Side-chain swaps in a nanobody against a Desulfobacteraceae plasmid stabilization protein

The starting design is a 125-residue nanobody (VHH) that rests all three CDR loops on its target, a plasmid stabilization protein from unclassified Desulfobacteraceae, or possibly one domain of it. All structures and binding effects described here are computed, not measured. Residues are numbered sequentially along each chain, without an antibody numbering scheme.

Target sequence: MRIEITKSAKKDLSDLEQTDRERILRAIFNFREHPETADIRKLKGKPVRWRLRVGVFRIIFEMNQEENIIYILSVRHRKEAYR

Starting design: QVQLVESGGGSVQAGGSLRLSCVASGDIRDFPLFGWFRQAPGKEREGVAALIWLAGRTYYADSVKGRFTVSLDNAKNTVYLQMNSLKPEDTALYYCAAAKSLSSGVFDPEEYDYWGQGTQVTVSA

Predicted starting complex, target first:
């Protein structure tokens, strides 16, 4: 499984304080290496998207099955995830 | 709603093999987590094998590691449990389960939202 961080998600990360950014990047790495410990959920709607929870943050991602790639689409604070 | 239907159970002598199938009524890939559980008479339901579909990762209870294999066939919308080198201690009602999310543990029954009715496996000495 490969993980690609999209331009939009990179912008989200750059807007965070350094400690939060590092925490989220570590969580993404840990998701790749130890998915059994991850807090994930399928989101309603189309296209099919997933949420990884990291403290107060929600990492939105999708899976490209043909390429075996997970694309990190956005990083939202818990309050903003309702938008 | 997703319905899960197990099949492939039966009676076999120790050392034998069985393959359990779990056919889902919905798209099985909509669930991040699948598990096989078993319950012997008078015992608690226990996790046997689990599959995290998004990561292609499999997990096994220590008692079955090396003997059992869980797999997914997307084309048939089916999860399998291949059971080799069966022992009398493997005798139990086997359940397939699916979860809409993953937050606690792959062998925690409360993690799973949908359950099959079970298929009986009996292993004689």
């Amino acid at each position: 499984m490969r993980i690609e961080i999209t331009k939009s998600a990179k912008k989200d990360l750059s807007d965070l304080e350094q400690t939060d950014r590092e925490r989220i990047l570590r969580a993404i790495f840990n998701f790749r290496e130890h998915p059994e410990t991850a807090d994930i959920r399928k989101l309603k709607g189309k296209p099919v998207r997933w949420r990884l929870r990291v403290g107060v943050f929600r990492i939105i991602f999708e899976m490209n099955q043909e390429e075996n790639i997970i694309y990190i689409l956005s990083v939202r604070h818990r309050k903003e995830a309702y938008r | 709603q997703v319905q899960l239907v197990e099949s492939g159970g039966g009676s076999v002598q120790a050392g034998g093999s069985l393959r359990l199938s779990c056919v889902a009524s919905g798209d099985i890939r909509d669930f991040p987590l699948f598990g096989w559980f078993r319950q012997a008479p008078g015992k608690e339901r226990e996790g046997v094998a689990a599959l995290i579909w998004l990561a292609g990762r499999t997990y096994y209870a220590d008692s079955v590691k090396g003997r059992f294999t869980v797999s997914l066939d997307n084309a048939k919308n089916t999860v399998y449990l291949q059971m080799n080198s069966l022992k009398p201690e493997d005798t139990a009602l086997y359940y397939c389960a699916a979860a809409k999310s993953l937050s606690s543990g792959v062998f925690d029954p409360e993690e799973y939202d949908y359950w099959g009715q079970g298929t009986q496996v009996t292993v004689s000495a």

CDR1 reaches the target's Ile40, Lys42, Trp50 and Gln65. CDR2 spans a helical stretch from the target's Arg32 to Glu36 and the hydrophobic strand residues Trp50, Phe61 and Met63, and also touches Gln65. CDR3 lies against the target's Glu36, Ile40 and Arg41. Each trial alters the best design so far, called the incumbent, which is at first the starting design. Swaps always refer to binder residues.

Trial 1 compares the Ala55→Val variant with the incumbent. Its predicted binding is judged equivalent. In CDR2, alanine touches the target's Pro35, and the branched valine also reaches the target's Met1 and Phe31. The added nonpolar contact brings no clear benefit, and the swap is not kept.

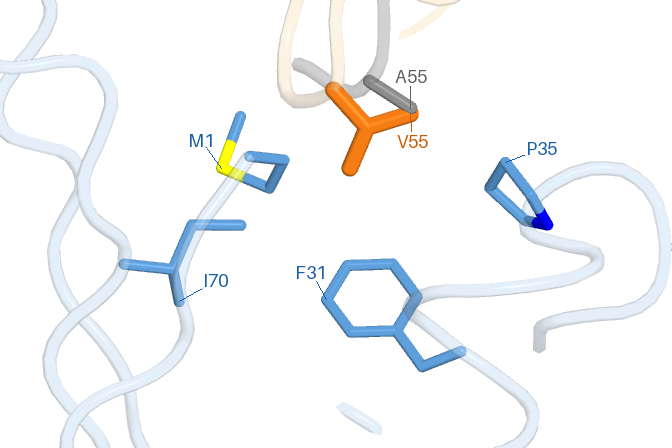
Ala55→Val beside the target's Met1, Phe31, Pro35 and Ile70, with the old side chain in gray, the new one in orange and target residues in blue. Only one of the repeated predictions is pictured each time, with dashes for its possible hydrogen bonds; the text goes by what most predictions agree on, which may be fewer bonds.

With Pro32→Leu in trial 2, predicted binding weakens. This CDR1 proline sits against the target's Ile40 and Trp50, whereas the leucine variant cannot be placed reliably on the target. Leucine suits such hydrophobic neighbors chemically, so its length may be the difficulty. Proline stays.

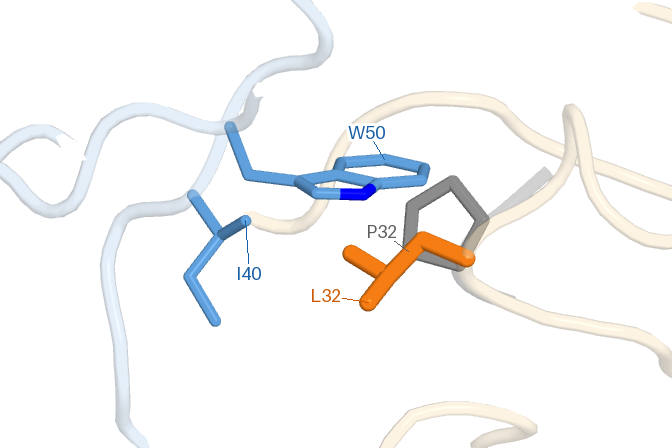
Pro32→Leu with the target's Ile40 and Trp50.

In trial 3, the Pro32→Gly change leaves the binder's predicted affinity about the same. Glycine gives up the target's Ile40 and only grazes Trp50. Meanwhile Lys100 in CDR3 comes to rest on the target's Lys42 and forms a backbone hydrogen bond with it, which may offset the lost packing. The incumbent stands.

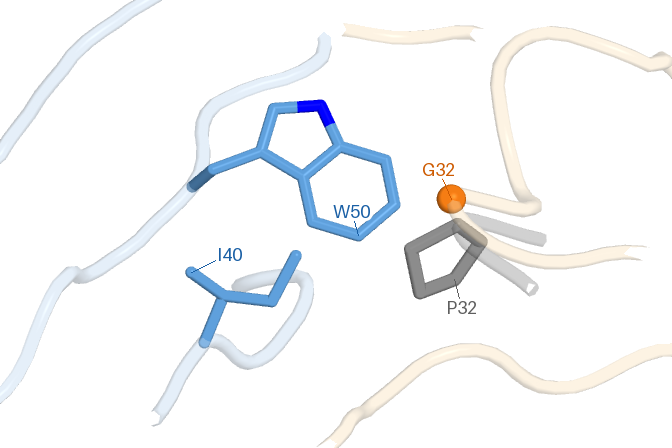
Pro32→Gly with the target's Ile40 and Trp50.

Trial 4 sets Leu102→Tyr against the incumbent, and its predicted binding is judged better. The CDR3 leucine lies on the target's Glu36 and Ile40 and pairs with the Ile40 backbone. Tyrosine preserves these contacts, extends to Pro35 and hydrogen-bonds to its backbone, plausibly because the ring carries a hydroxyl far enough to meet the carbonyl. The binder's Trp53 and Ser103 also gain contact with the target's Trp50 and Asp39, respectively. This variant becomes the incumbent.

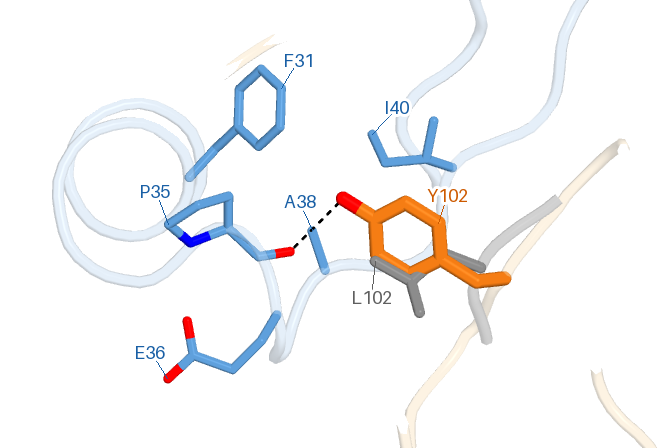
Leu102→Tyr with the target's Phe31, Pro35, Glu36, Ala38 and Ile40.

With Tyr59→Arg in trial 5, predicted binding weakens sharply. The CDR2 tyrosine both leans on the target's Glu36 and hydrogen-bonds to it. Arginine might seem a natural partner for glutamate, yet the variant has no dependable pose. The rigid ring and well-placed hydroxyl probably matter more here than opposite charge, and tyrosine is retained.

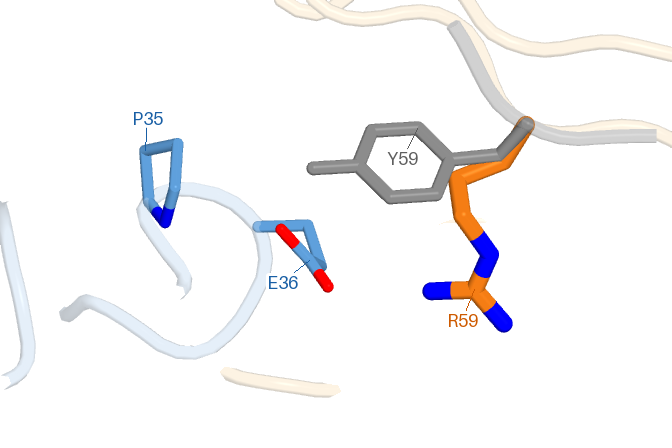
Tyr59→Arg with the target's Pro35 and Glu36.

In trial 6, the Trp53→Glu change greatly decreases the binder's predicted affinity. The CDR2 tryptophan lies against the target's Trp50 and Gln65, and with glutamate the placement of the binder becomes uncertain. A likely reason is that a broad aromatic surface gives way to a charge that is costly to shield from water. The swap is dropped.

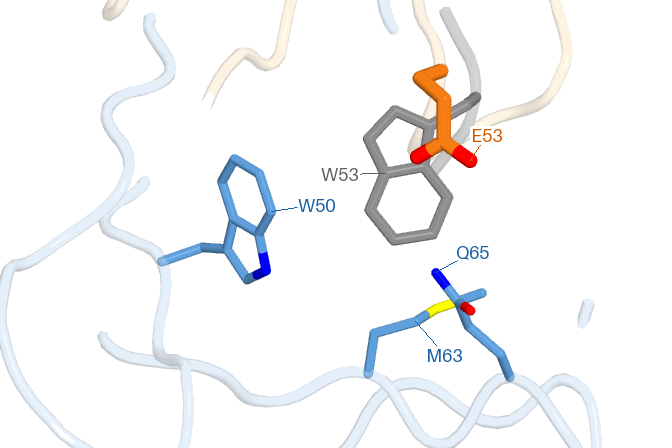
Trp53→Glu with the target's Trp50, Met63 and Gln65.

Trial 7 tests Tyr102→Pro, whose predicted binding is judged equivalent. Proline still touches the target's Glu36 and Ile40 but, with neither hydroxyl nor backbone NH, loses the hydrogen bonds to Pro35 and Ile40. CDR3 also releases side contacts with the target's Glu36, Asp39 and Arg41. In apparent compensation, the binder's Ser101 bonds to the Ile40 backbone, framework Asn74 bonds to the target's Gln65, and Ala55 meets the target's Phe31. Tyrosine stays.

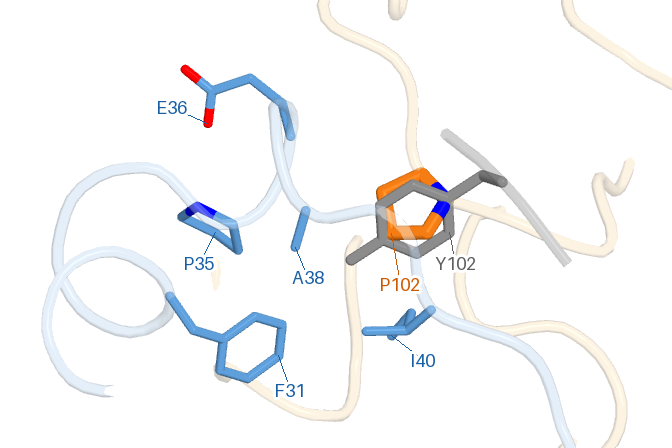
Tyr102→Pro with the target's Phe31, Pro35, Glu36, Ala38 and Ile40.

With Pro32→Phe in trial 8, predicted binding falls steeply. Proline's fit against the target's Ile40 and Trp50 gives way to an unresolved binding mode. An aromatic ring could in principle stack on Trp50, but the result, like that for leucine, suggests too little room. The incumbent is unchanged.

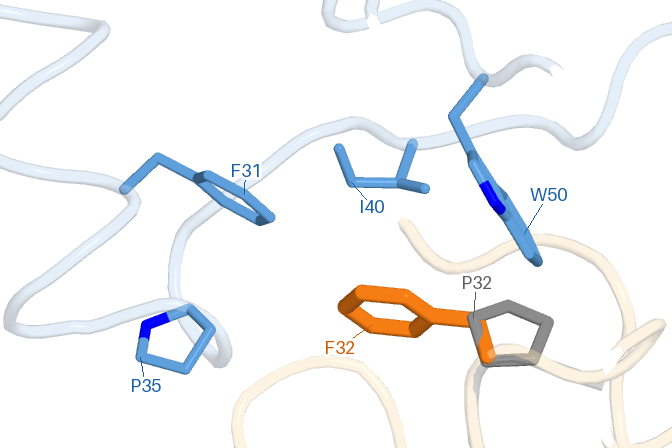
Pro32→Phe with the target's Phe31, Pro35, Ile40 and Trp50.

In trial 9, the Pro32→Ala change greatly increases the binder's predicted affinity. Alanine keeps the contact with the target's Trp50 but not Ile40, and the salt bridge from the binder's Asp30 to the target's Lys42 disappears. These losses do not explain the gain. Possibly a methyl group supplies packing that glycine lacks, without the constraint of proline or the bulk of leucine and phenylalanine. Ala32 joins Tyr102 in the incumbent.

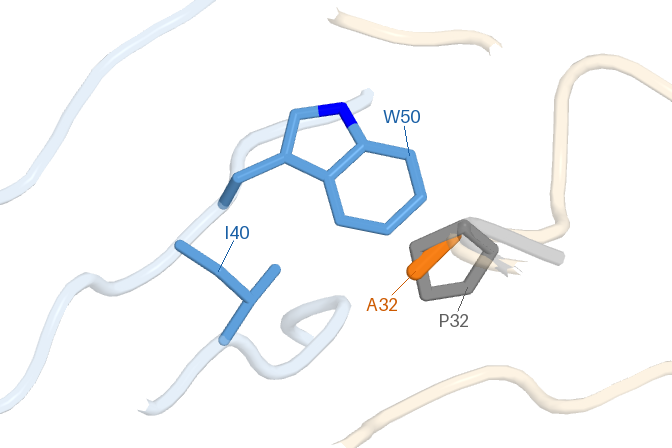
Pro32→Ala with the target's Ile40 and Trp50.

Trial 10 combines Ala32→Pro + Ser101→Pro + Tyr102→Val + Ser103→Val, and predicted binding is judged far worse. In the incumbent, Ala32 meets the target's Trp50, while the CDR3 residues cover Pro35, Glu36 and the stretch from Ala38 to Arg41. The variant yields no trustworthy pose. Undoing the favorable alanine probably contributes, and reshaping CDR3 may too, but the effects cannot be separated. None is kept.

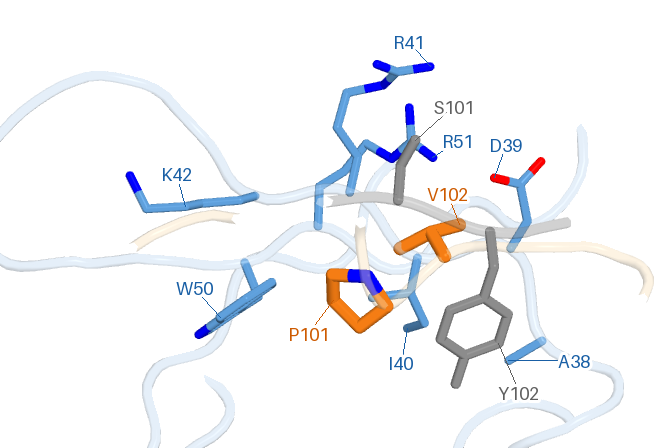
Tyr102→Val + Ser101→Pro, with the variant overlaid on the earlier design's pose, beside the target's Ala38 to Lys42, Trp50 and Arg51.

With Arg29→Pro + Ala32→Ile + Tyr59→Glu + Tyr102→Gln in trial 11, predicted binding weakens greatly. The original residues touch the target's Gln65, Trp50, Glu36 and the region from Pro35 to Ile40, respectively, and the variant cannot be positioned with confidence. Isoleucine may crowd Trp50, and the new glutamate may repel Glu36, though no single swap can be blamed. The set is discarded.

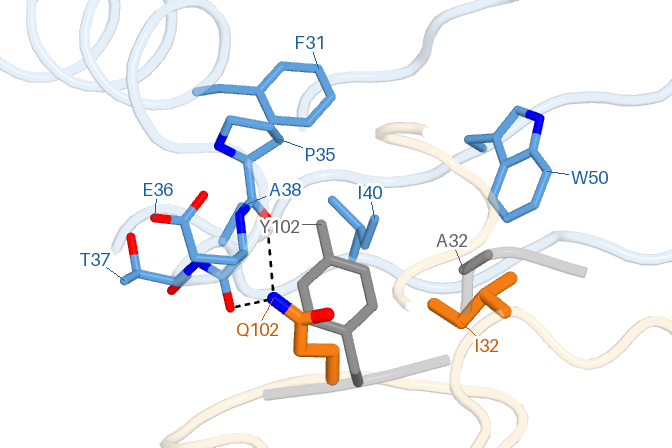
Tyr102→Gln + Ala32→Ile with the target's Phe31, Pro35 to Ala38, Ile40 and Trp50.

In trial 12, the Phe31→Trp change in CDR1 decreases the binder's predicted affinity. Either ring only brushes the target's Trp50, so the larger one adds no useful packing. The binder's Lys100 now has its positive charge close to that of the target's Lys42, a repulsion that may contribute. Phenylalanine remains.

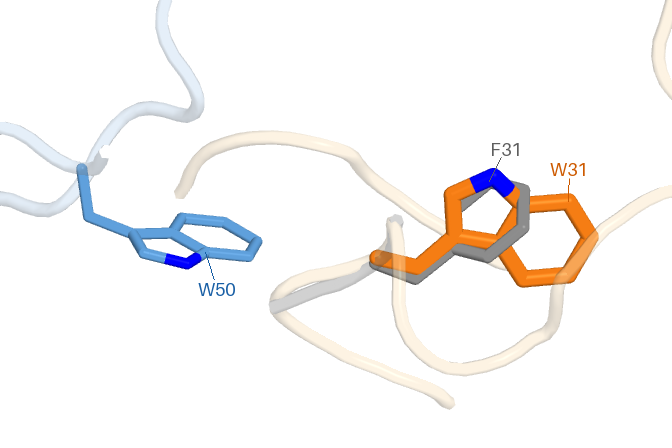
Phe31→Trp in the binder with the target's Trp50.

Trial 13 compares Leu54→Thr with the incumbent, and its predicted binding is judged worse. The CDR2 leucine nestles among the target's Trp50, Phe61 and Met63. Threonine keeps the aromatic neighbors but falls short of Met63, and it brings a hydroxyl into a nonpolar patch. The site appears to prefer a longer, fully hydrophobic side chain, and leucine stays.

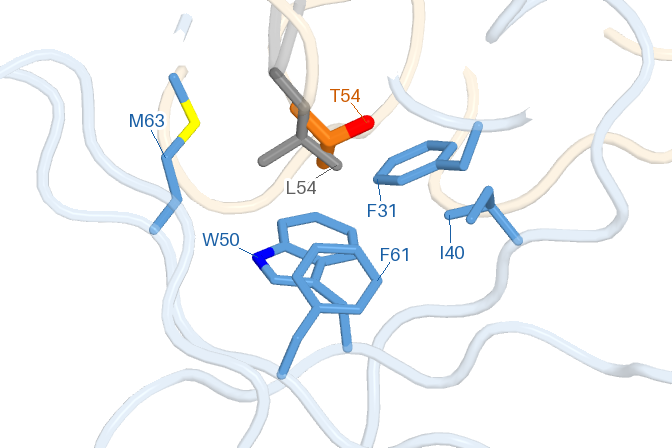
Leu54→Thr with the target's Phe31, Ile40, Trp50, Phe61 and Met63.

With Arg29→Leu + Ala55→Val + Lys100→Glu + Ser101→Gly in trial 14, predicted binding improves. Leu29 takes over arginine's contact with the target's Gln65, and Val55 again adds the target's Met1 and Phe31 to Pro35. Glu100 keeps lysine's packing and backbone bond with the target's Lys42 and adds a salt bridge. Gly101 only skims the target's Ile40 and Arg41, where serine rested on Arg41, and the binder's Trp53 leaves the target's Trp50. The charge reversal is an attractive explanation, but it is not tested alone, and Val55 by itself was neutral in the starting design. All four swaps pass into the incumbent.

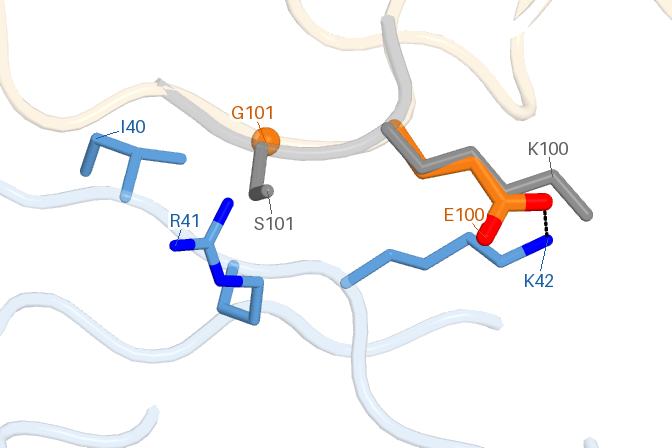
Lys100→Glu + Ser101→Gly with the target's Ile40, Arg41 and Lys42.

In trial 15, the Leu29→Thr + Phe31→Tyr + Tyr59→Ser + Tyr102→His change greatly decreases the binder's predicted affinity. No reliable pose remains to show what becomes of the contacts with the target's Gln65, Trp50, Pro35, Glu36 and Ile40. Both tyrosines that flank Glu36 are shortened at once, which may matter, although the CDR1 swaps could also contribute. The incumbent stands.

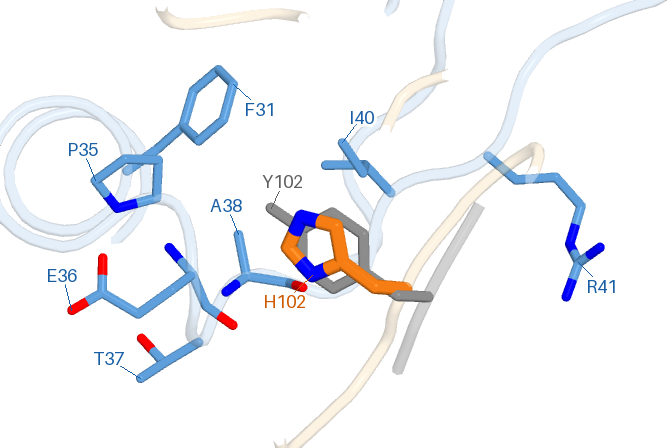
Tyr102→His with the target's Phe31, Pro35 to Ala38, Ile40 and Arg41.

Trial 16 tests Ala32→Gln, and its predicted binding is judged far worse. Alanine's methyl group rests on the target's Trp50, while glutamine leaves the complex poorly defined. A long polar side chain thus fares badly where large nonpolar ones did, which points to size as the shared problem. Alanine is retained.

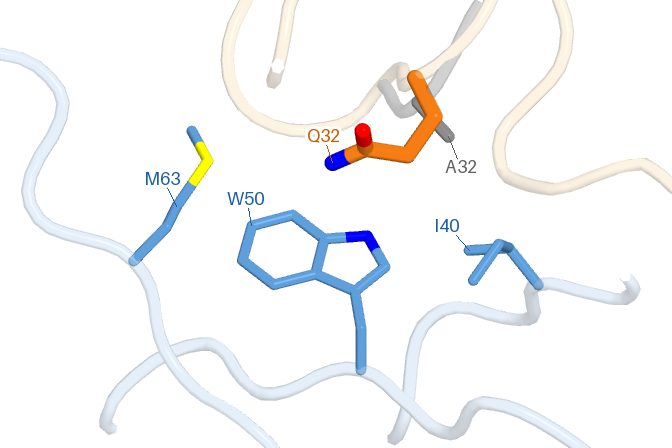
Ala32→Gln with the target's Ile40, Trp50 and Met63.

With Ser104→Arg in trial 17, predicted binding holds steady. This CDR3 serine only grazes the target's Glu36, and arginine forms no lasting contact with it or any other target residue. The side chain probably faces solvent, where its charge has little effect. The swap is not adopted.

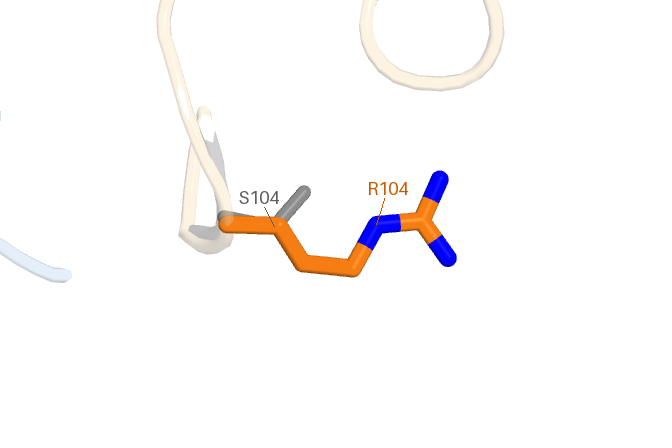
Ser104→Arg, with no target residue near enough to be drawn.

In trial 18, the Pro109→Leu change does not appreciably alter the binder's predicted affinity. Neither residue makes sustained contact with the target, and this part of CDR3 seems to tolerate losing proline's rigidity. The incumbent is unchanged.

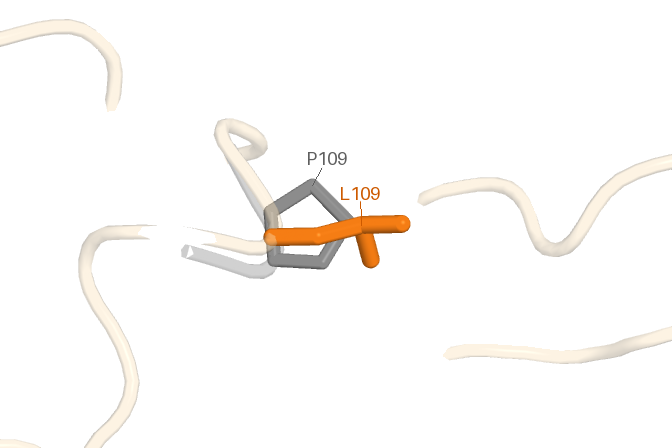
Pro109→Leu, with no target residue near enough to be drawn.

Trial 19 compares Tyr102→Leu with the incumbent, and its predicted binding is judged worse. Leucine holds on to the target's Glu36 and Ile40, including the backbone pairing, but loses both packing and hydrogen bonding at Pro35. The binder's Ser103 and Val106 slip off the target's Asp39 and Glu36, and a new contact between Ala32 and the target's Ile40 evidently does not compensate. The result mirrors trial 4, and tyrosine stays.

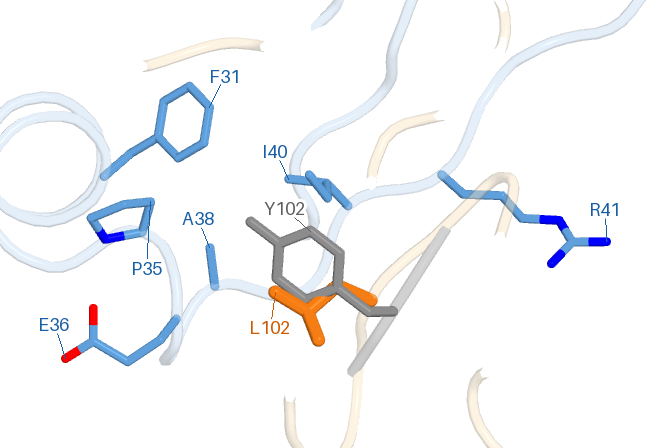
Tyr102→Leu with the target's Phe31, Pro35, Glu36, Ala38, Ile40 and Arg41.

The best design overall comes from trial 14 and carries Arg29→Leu + Pro32→Ala + Ala55→Val + Lys100→Glu + Ser101→Gly + Leu102→Tyr. Its interface is modeled with confidence, and it is predicted to bind far better than the starting design.

Final design: QVQLVESGGGSVQAGGSLRLSCVASGDILDFALFGWFRQAPGKEREGVAALIWLVGRTYYADSVKGRFTVSLDNAKNTVYLQMNSLKPEDTALYYCAAAEGYSSGVFDPEEYDYWGQGTQVTVSA

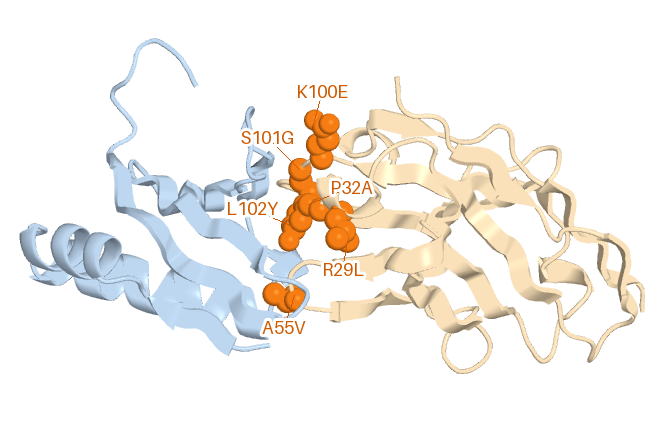
The whole final complex, with the target in pale blue, the binder in pale orange and side chains that differ from the start as orange spheres.

On the target's hydrophobic face, the predictions favor a small alanine at binder position 32 against Trp50, and leucine at 54 among the target's Phe31, Trp50, Phe61 and Met63. They also favor keeping tryptophan at 53, which finally rests on the target's Met63. At the helix, they favor Tyr59 bonded to the target's Glu36, and Tyr102 bonded to the backbones of Pro35 and Ile40, although proline matched Tyr102 in an earlier design as neighboring contacts shifted. The binder's Ile52 and Arg57 also grip this helix but are never varied. Glutamate at 100 complements the target's Lys42, though its benefit is seen only together with Leu29, Val55 and Gly101.

The predictions disfavor leucine, phenylalanine or glutamine at binder position 32, tryptophan at 31, glutamate at 53, threonine at 54, arginine at 59 and a return to leucine at 102. The swaps at 104 and 109, largely clear of the target, make little difference. Overall, this target is predicted to reward close fit and well-placed hydrogen bonds more than added bulk or opposite charge alone.